Designing an antibody for an acidic helical surface

How does an antibody grip a surface crowded with negative charge? Our site is mostly helix, with a short loop, and its glutamates and aspartates lie among nonpolar side chains. A carboxylate is comfortable in water, so a binder that covers one has to pay for the water it displaces.

The target is subunit D of the V-type ATP synthase from Haemonchus contortus. Every structure and binding outcome here is a prediction from modelled complexes, with nothing measured.

Here is the target: MSYKLTTPKRRLTYYSGKLETLITRYKAEGLETVMLPDEEKEISHNAARGKLQRLGERVGTIETTTTKIEEKLKDYAEAIDSLAEPSPKDVEDFERYSSRGEDAMSMAFDYTLQLQARIRAFDRRTQASQNILTRAEQNAPQMSP

And here is the starting antibody Fv: VH: QVQLKESGPGLVAPSQSLSITCTVSGFSLTNSLFNWVRQPPGKGLEWLGMIIGPRTTVYNSALKSRLSISKDNSKSQVFLKMNSLHTDDTARYYCARRNSPSKVYWGQGTTLTVSS VL: DIQMTQSPASLSASVGETVTITCRASGNIYNKLAWYQQKQGKSPQLLVYYASNLADGVPSRFSGSGSGTQYSLKINSLQPEDFGSYYCQHIVFLPRTFGGGTKLEIK

Computed backbone of the complex, before any changes:
Amino acid sequence: MSYKLTTPKRRLTYYSGKLETLITRYKAEGLETVMLPDEEKEISHNAARGKLQRLGERVGTIETTTTKIEEKLKDYAEAIDSLAEPSPKDVEDFERYSSRGEDAMSMAFDYTLQLQARIRAFDRRTQASQNILTRAEQNAPQMSP
Amino acid sequence: QVQLKESGPGLVAPSQSLSITCTVSGFSLTNSLFNWVRQPPGKGLEWLGMIIGPRTTVYNSALKSRLSISKDNSKSQVFLKMNSLHTDDTARYYCARRNSPSKVYWGQGTTLTVSS
Amino acid sequence: DIQMTQSPASLSASVGETVTITCRASGNIYNKLAWYQQKQGKSPQLLVYYASNLADGVPSRFSGSGSGTQYSLKINSLQPEDFGSYYCQHIVFLPRTFGGGTKLEIK
């Protein structure tokens, strides 16, 4: 029995499941819709900044979890090296558990690209709205929040 | 997207040694299991061996005295080396990565001709 | 080592026909068998894993079956794109040997 493989398999499984859960939860919350305020409407700078911060926190959390999966994949591969000869079961398990982690990271990468695109689009709209508000403040009566 | 590309010398004299490199590119994981497979002209696929961990390898038993598989994770490269070549080693050489039971990536292969 | 005996070595069939390719293992492989398709000049591609599961994107006219030491790949209603070579491989033991292949040609 390859007792040395138990801990790497368990830790890889944990972080793979964590990443799967994060992606599922983030998509269900619809944080992509944070970018839906009509761009012809005025956007509060504090609200826009808060939304951008929340999107950035999702990217950071995904990236941290992805890094953990990569570390546990490396640990698992090194544990295989500690065996004199891996059994056919050990090879099959390595393929199965590593594949789950790789699939989770692939989904996370695709989702991160979407978030980053929305962050860039939101930054462009916020910058445009700021420029409009700045010109209006210079030319209009005082209207302070 | 994972991509595998084999590169090698093309033509080698008998009794010499072969070194073929599989370069992994795209969004790939270098700590994964890799296989080498060859196909002589007009013939079937022959599994040569695999590398599982950084150095753990399993070889085709008929060829294992002449084969060595290694990898360099920092370069995203897997290497196949074969000594004491003879004309029967003429084949197309593939690297392949089984990502899971349900998904296998293959390189396009590189042709080796062993001839005087 | 497990030896894989694949038959027939070649097969001629017309578009629209149904064909069956067989693969016999020298010992029980517990349904851990893959089928590959290789079109001329191309790399192999996975069709079936674990004897009966279709890989993503594989048309439903392909089906795998079998257990123990006897396995089959069935192709219903052949299409022009199905002609080429087919290989079985066991993926349960080391080394992971291939069958000898079946060349499927248009009649």

Numbering runs sequentially along each chain. Each mutant is made from, and compared with, the best design so far, which we call the template.

At the outset, heavy-chain CDR-H2 lies against target Ile80, Asp81 and Val91. Heavy-chain Arg97 pairs with target Glu102, heavy-chain Arg98 and light-chain Arg96 with target Glu95, and light-chain Lys32 with target Glu92.

We begin with heavy-chain p.Thr56Val/p.Asn99Asp, which appears in the modelling to compromise binding. Heavy-chain Thr56 packs against target Ile80 and Pro86 and hydrogen-bonds to target Asp81 through both backbone and side chain. Valine has the same shape without the hydroxyl, while the new aspartate puts negative charge near target Glu95, Glu102 and Asp103. Either could hurt, but the mutant has no reliable docked structure to tell us. The template stays.

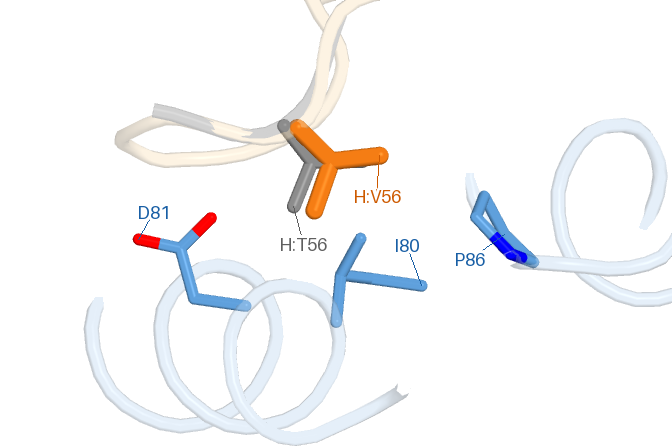
Heavy-chain p.Thr56Val, laid onto the earlier design's pose by target Ile80, Asp81 and Pro86, with the old side chain gray, the new one orange and target residues blue. Here and below, any dashes link polar atoms that lie close in one sampled model; the discussion ignores those that don't recur across predictions.

For heavy-chain p.Ser32Arg/p.Leu33Ile/p.Thr56Ile, predicted affinity is diminished versus the template. Heavy-chain Ser32 had a hydrogen bond to target Glu102, and heavy-chain Leu33 lay against target Phe94 and Glu95. Again the complex cannot be placed with confidence. Both rejected mutants put pure hydrocarbon at heavy-chain 56, beside target Asp81, which is suspicious, though neither isolates that mutation.

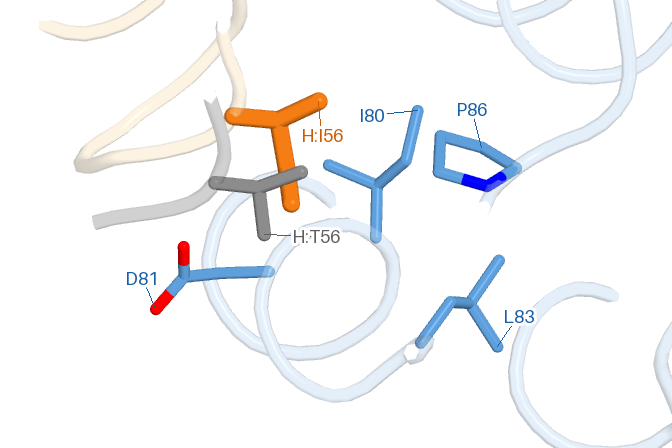
Heavy-chain p.Thr56Ile with target Ile80, Asp81, Leu83 and Pro86.

Now take heavy-chain p.Pro54Ser/p.Thr56Ser/p.Asn99Leu/p.Ser100Leu. This mutant is predicted to bind about as strongly as the template. Proline has no amide hydrogen to donate, whereas serine at heavy-chain 54 bonds to target Asp81 through backbone and hydroxyl. The leucines turn glancing contacts into packing against target Ser99, Glu102 and Asp103. But heavy-chain 54 and 56 lose their packing, and 56 keeps only its backbone bond. Gains and losses may cancel, and we keep the template.

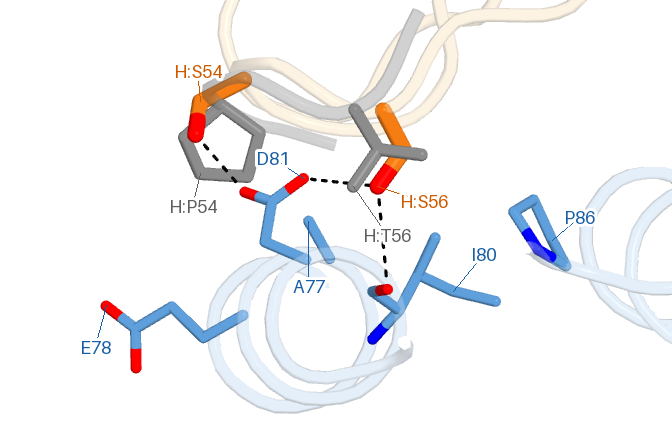
Heavy-chain p.Thr56Ser and p.Pro54Ser with target Ala77, Glu78, Ile80, Asp81 and Pro86.

With heavy-chain p.Leu33Asn/p.Pro54Gly/p.Thr56Ser, the expected effect on affinity is beneficial. Glycine gives up the proline's packing on target Ala77, Glu78 and Asp81 but adds a backbone hydrogen bond to that aspartate, and heavy-chain Ser56 keeps its own. A flexible turn may cradle the carboxylate better. Meanwhile heavy-chain Asn33 keeps target Glu95 but loses Phe94, and light-chain Tyr50 loses its bond to target Glu92. We cannot divide the credit, and all three mutations enter the template.

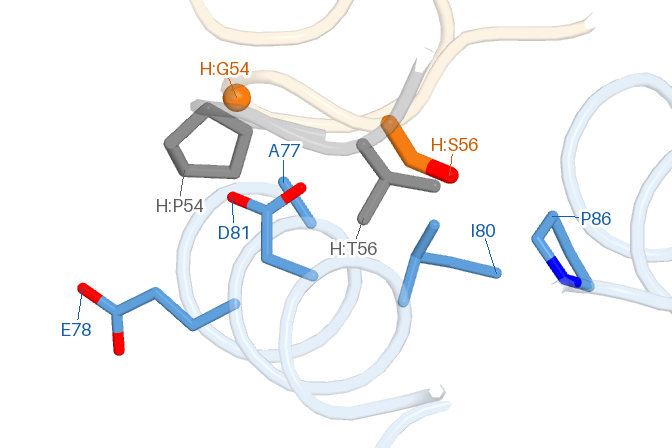
Heavy-chain p.Thr56Ser and p.Pro54Gly with target Ala77, Glu78, Ile80, Asp81 and Pro86.

The mutant combining heavy-chain p.Ser32Trp with light-chain p.Arg96Tyr shows greatly reduced binding in the prediction. Large aromatic rings replace a hydrogen bond to target Glu102 and a salt bridge to target Glu95. Crowding beside those acids is a plausible cause, but no dependable structure emerges, and we set the pair aside.

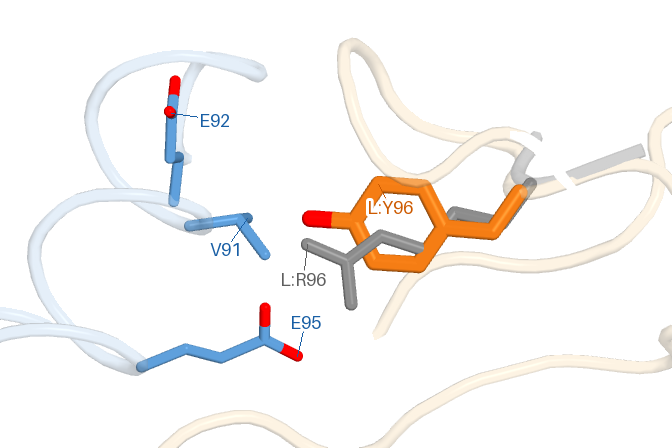
Light-chain p.Arg96Tyr, laid onto the earlier design's pose by target Val91, Glu92 and Glu95.

Under heavy-chain p.Asn31Met/p.Ser32Arg/p.Ser100Asn, predicted affinity holds roughly steady. The methionine packs on target Lys74, where the asparagine packed on Leu73. The arginine reaches target Leu73 and turns the hydrogen bond with Glu102 into a salt bridge, and heavy-chain Asn100 bonds to target Ser99 and Asp103. So arginine can fit at heavy-chain 32, yet these extra contacts bring no net gain, perhaps because exposed polar pairs barely repay the water they displace. The template is unchanged.

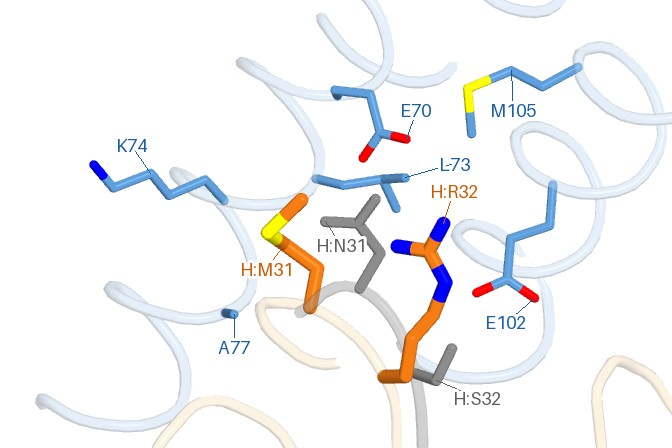
Heavy-chain p.Asn31Met and p.Ser32Arg with target Glu70, Leu73, Lys74, Ala77, Glu102 and Met105.

By the calculations, heavy-chain p.Asn31Ser/p.Asn33Val appears to boost binding. Heavy-chain Ser31 stays against target Leu73 and gains a hydrogen bond to Glu102, as heavy-chain Ser32 loses its own. Valine restores the packing on target Phe94 that asparagine lacked, while still touching Glu95. Since the hydrogen bond merely changes hands, nonpolar cover for the aromatic ring is the likelier explanation. Both mutations are carried forward.

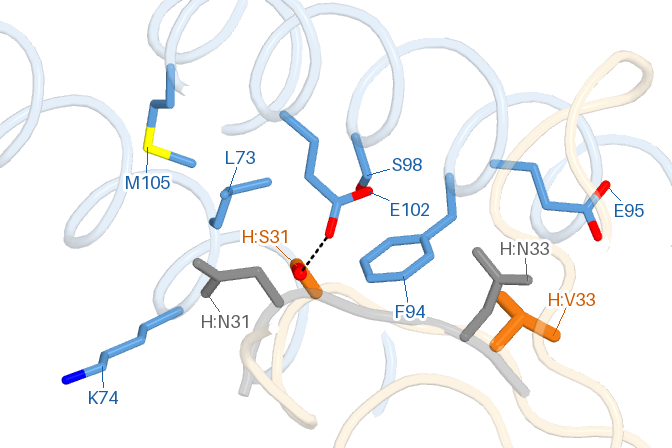
Heavy-chain p.Asn31Ser and p.Asn33Val with target Leu73, Lys74, Phe94, Glu95, Ser98, Glu102 and Met105.

For heavy-chain p.Ser56Lys/p.Ser100His, computed affinity is essentially retained. In this template, heavy-chain Ser56 bonds to target Asp81 and the backbone of Ile80, and touches Pro86. Lysine lies along all three and bonds to the backbone of target Asp81 and Leu83, without forming a salt bridge. The histidine settles against target Ser99, which the serine only grazed. Heavy-chain 56 seems to accept a long polar side chain as well as a short one, and the template stands.

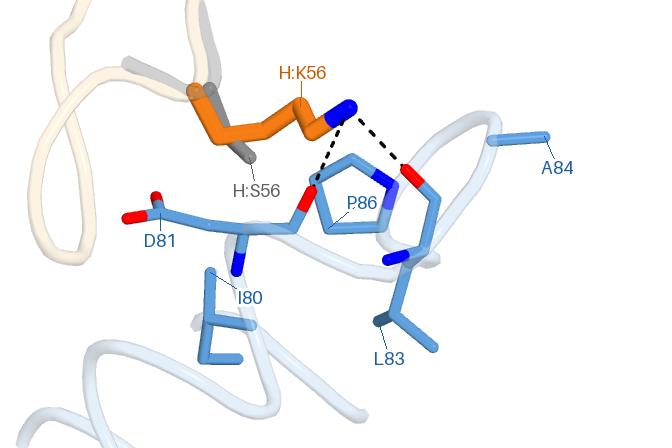
Heavy-chain p.Ser56Lys with target Ile80, Asp81, Leu83, Ala84 and Pro86.

Consider heavy-chain p.Ser56Thr with light-chain p.Lys32Val. This mutant is expected to bind more weakly than the template. Threonine recovers its original contacts with target Ile80, Asp81 and Pro86. Valine, however, makes no lasting contact, where light-chain Lys32 both packed on target Glu92 and paired with its charge. That loss is the more probable cause, although the threonine may contribute. Neither is kept.

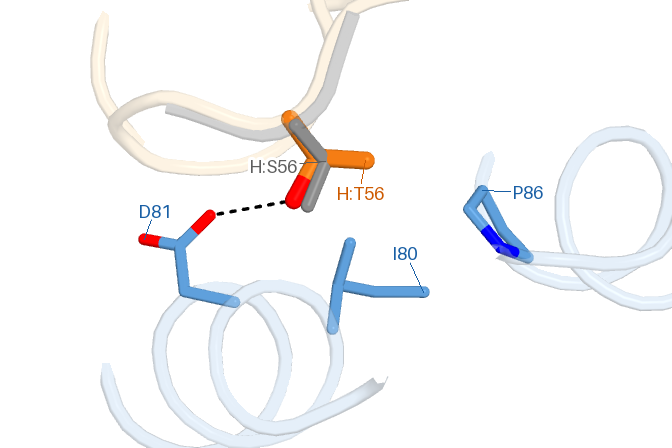
Heavy-chain p.Ser56Thr with target Ile80, Asp81 and Pro86.

When heavy-chain p.Phe34Val/p.Arg55Lys/p.Ser100Ala joins light-chain p.Leu94Trp, the predicted effect on affinity is favorable. Light-chain Leu94 touched only target Pro88. Tryptophan spreads across target Ser87, Pro88 and Val91 and hydrogen-bonds to the backbone of Pro86, as suits a broad ring carrying an NH. Heavy-chain Val33 also gains target Val91, and heavy-chain Val58 takes over Pro86 from Ser56, which now holds target Asp81 by its backbone.

The other mutations offer less to see. Heavy-chain 34 stays out of contact, Ala100 only brushes the target, and Lys55 keeps the backbone bond to target Asp81 but drops the arginine's salt bridge. The tryptophan is the likeliest contributor, and all four join the template.

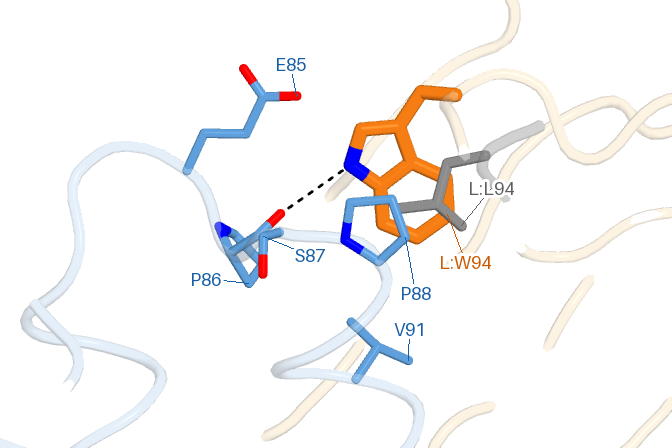
Light-chain p.Leu94Trp with target Glu85, Pro86, Ser87, Pro88 and Val91.

The mutant carrying heavy-chain p.Arg98Asn and light-chain p.Tyr30Asp shows improved binding in the model. Heavy-chain Asn98 still packs on target Glu95 but gives up the salt bridge, and light-chain 30 has no stable contact before or after. Elsewhere, heavy-chain Lys103 gains a salt bridge to target Asp103, while heavy-chain Lys55 loses its packing on target Asp81. Perhaps the smaller residue lets CDR-H3 settle differently, but the contacts do not fully explain the gain. This becomes the template.

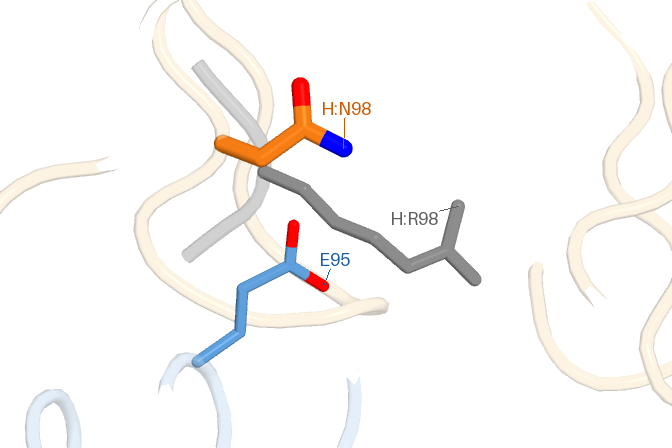
Heavy-chain p.Arg98Asn with target Glu95.

Under light-chain p.Val92Asp/p.Arg96Ala, expected affinity stays about level. Light-chain 92 only skims target Pro88 either way. Alanine abandons the salt bridge to target Glu95, and the heavy-chain Lys103 bridge and light-chain Lys32 packing disappear too. The contacts do not explain this tolerance, but it suggests that losing light-chain Arg96 was not by itself the trouble in the earlier aromatic mutant. We stay with the template.

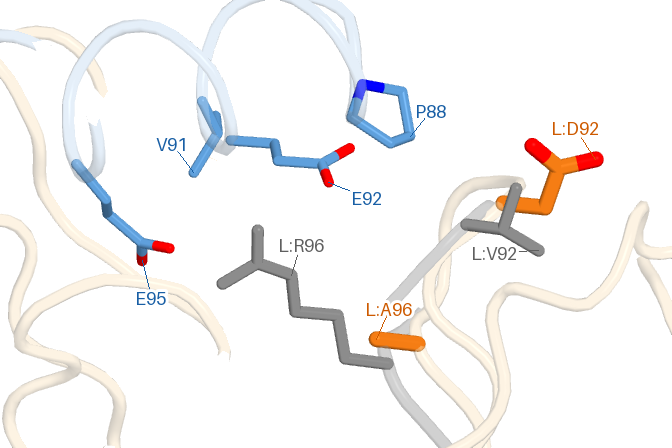
Light-chain p.Arg96Ala and p.Val92Asp with target Pro88, Val91, Glu92 and Glu95.

In the computed complex, heavy-chain p.Asn98Asp with light-chain p.Arg96Lys appears to weaken binding. The aspartate still packs on target Glu95, now setting like charges together, and the lysine fails to hold the arginine's salt bridge. Heavy-chain Arg97 and Lys103 also lose their bridges, although light-chain Trp94 gains contact with target Glu85. Since alanine was tolerated at light-chain 96, repulsion at heavy-chain 98 is the better suspect. The mutant is dropped.

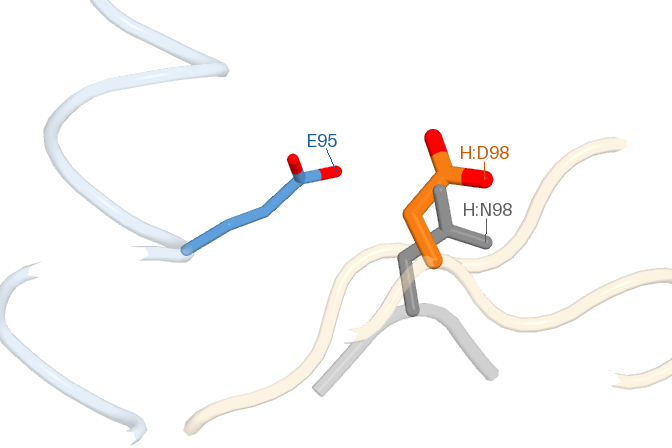
Heavy-chain p.Asn98Asp with target Glu95.

For heavy-chain p.Val104Asp with light-chain p.Val92Asp, predicted affinity is much the same as the template's. The first position has no regular target contact, and the second still just grazes target Pro88. Around them, heavy-chain Arg97 switches from target Glu102 to Glu95 and Ser99. Heavy-chain Val33 trades packing on target Phe94 for a backbone bond to Glu95, which heavy-chain Asn98 releases. Acids seem acceptable when they do not face the target's own, but the template remains.

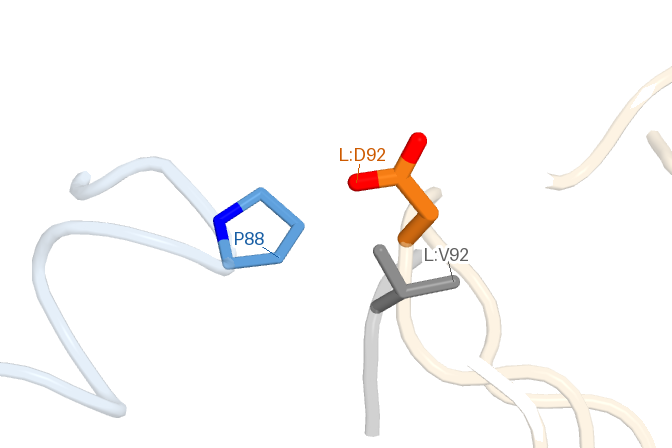
Light-chain p.Val92Asp with target Pro88.

Take heavy-chain p.Ser32Ile/p.Ile52Trp with light-chain p.Phe93Val/p.Trp94Met. This mutant is modelled to bind less strongly than the template. Heavy-chain Trp52 adds target Pro86 and Asp90 to the isoleucine's Ile80, Val91 and Phe94, light-chain Val93 closes on target Pro88, and heavy-chain Ile32 barely reaches the target. But light-chain Met94 keeps only target Val91, surrendering the loop packing and hydrogen bond. Heavy-chain Val33 loses target Val91, and heavy-chain Arg97 its salt bridge. Bulk at heavy-chain 52 apparently cannot offset these losses and may cause some, so nothing is kept.

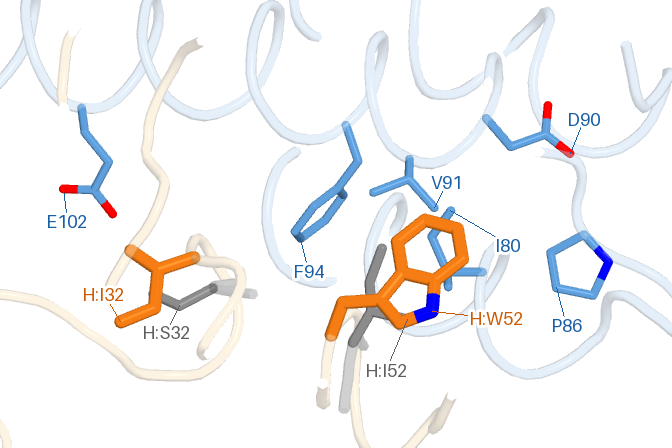
Heavy-chain p.Ile52Trp and p.Ser32Ile with target Ile80, Pro86, Asp90, Val91, Phe94 and Glu102.

For heavy-chain p.Ser102Arg with light-chain p.Val92Asp/p.Arg96Ala, no appreciable effect on affinity is expected. The light-chain pair behaves as before, losing the same contacts, including the bridge to target Glu95. The new arginine, like the serine, finds no steady partner. Positive charge alone seems to earn nothing here, and the template holds.

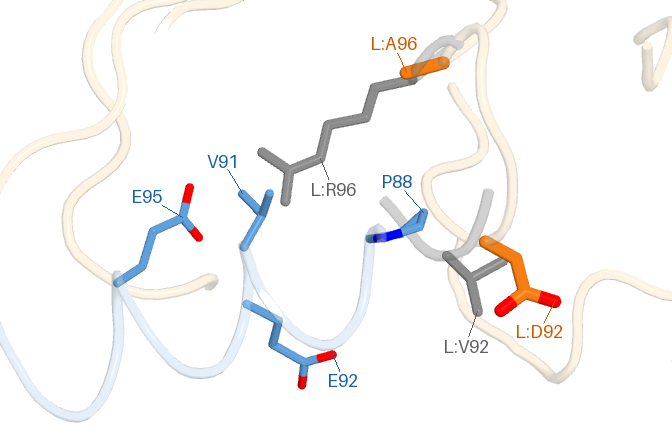
Light-chain p.Arg96Ala and p.Val92Asp with target Pro88, Val91, Glu92 and Glu95.

The mutant with heavy-chain p.Ser31Asp/p.Asn99Asp and light-chain p.Trp94Glu shows sharply reduced binding in the prediction. Heavy-chain Ser31 packed on target Leu73, heavy-chain Asn99 lay near several target acids, and light-chain Trp94 covered the loop and helix from target Pro86 to Val91. Repulsion and lost packing probably combine, although there is no trustworthy structure to inspect. We reject it.

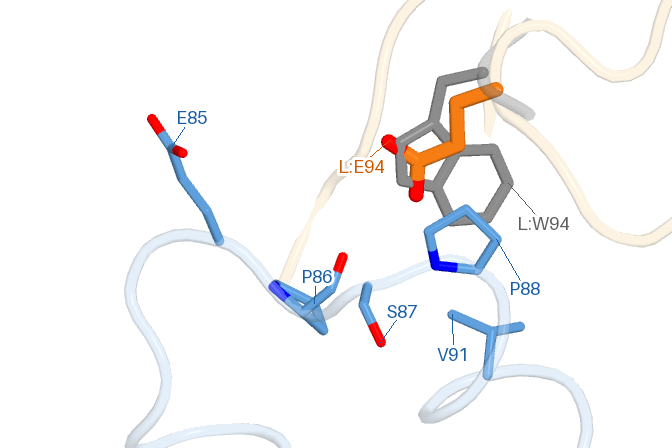
Light-chain p.Trp94Glu with target Glu85, Pro86, Ser87, Pro88 and Val91.

The best design overall is therefore the template that acquired heavy-chain p.Arg98Asn and light-chain p.Tyr30Asp. It also carries heavy-chain p.Asn31Ser/p.Leu33Val/p.Phe34Val/p.Pro54Gly/p.Arg55Lys/p.Thr56Ser/p.Ser100Ala and light-chain p.Leu94Trp. It is predicted to bind far better than the start, with moderate confidence in the modelled interface.

Here is its sequence: VH: QVQLKESGPGLVAPSQSLSITCTVSGFSLTSSVVNWVRQPPGKGLEWLGMIIGGKSTVYNSALKSRLSISKDNSKSQVFLKMNSLHTDDTARYYCARNNAPSKVYWGQGTTLTVSS VL: DIQMTQSPASLSASVGETVTITCRASGNIDNKLAWYQQKQGKSPQLLVYYASNLADGVPSRFSGSGSGTQYSLKINSLQPEDFGSYYCQHIVFWPRTFGGGTKLEIK

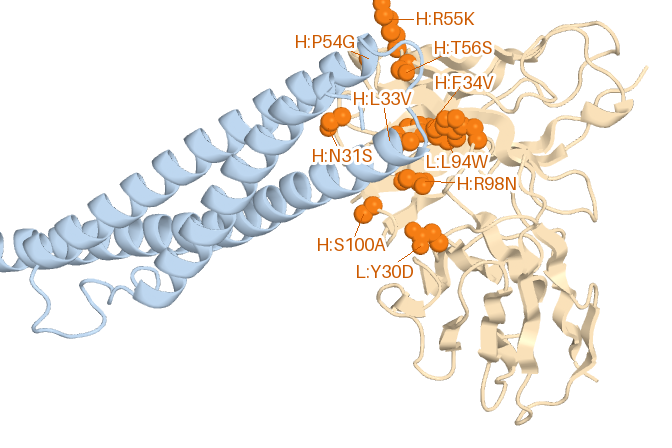
The whole final complex, with the target pale blue, the binder pale orange and side chains that differ from the start as orange spheres.

So what does this target want? Remembering that the mutations came in groups, the predictions favor nonpolar cover for target Ile80, Val91 and Phe94, supplied by heavy-chain Val33, Met50 and Ile52, and a tryptophan at light-chain 94 for the stretch from target Pro86 to Val91. For target Asp81, they favor backbone hydrogen bonds from heavy-chain 54 to 56, with glycine at 54 and a polar side chain at 56.

They favor well-placed positive charges: light-chain Lys32 at target Glu92, heavy-chain Arg97 at target Glu102 and, less consistently, heavy-chain Lys103 at target Asp103. Beside target Glu95, neutral asparagine serves at heavy-chain 98, and light-chain Arg96 appears dispensable. They disfavor acids facing the target's acids, especially at heavy-chain 98 and 99, and giving up light-chain Lys32 or Trp94. More tentatively, they argue against pure hydrocarbon at heavy-chain 56 and against placing large aromatic rings at heavy-chain 32 and light-chain 96 together.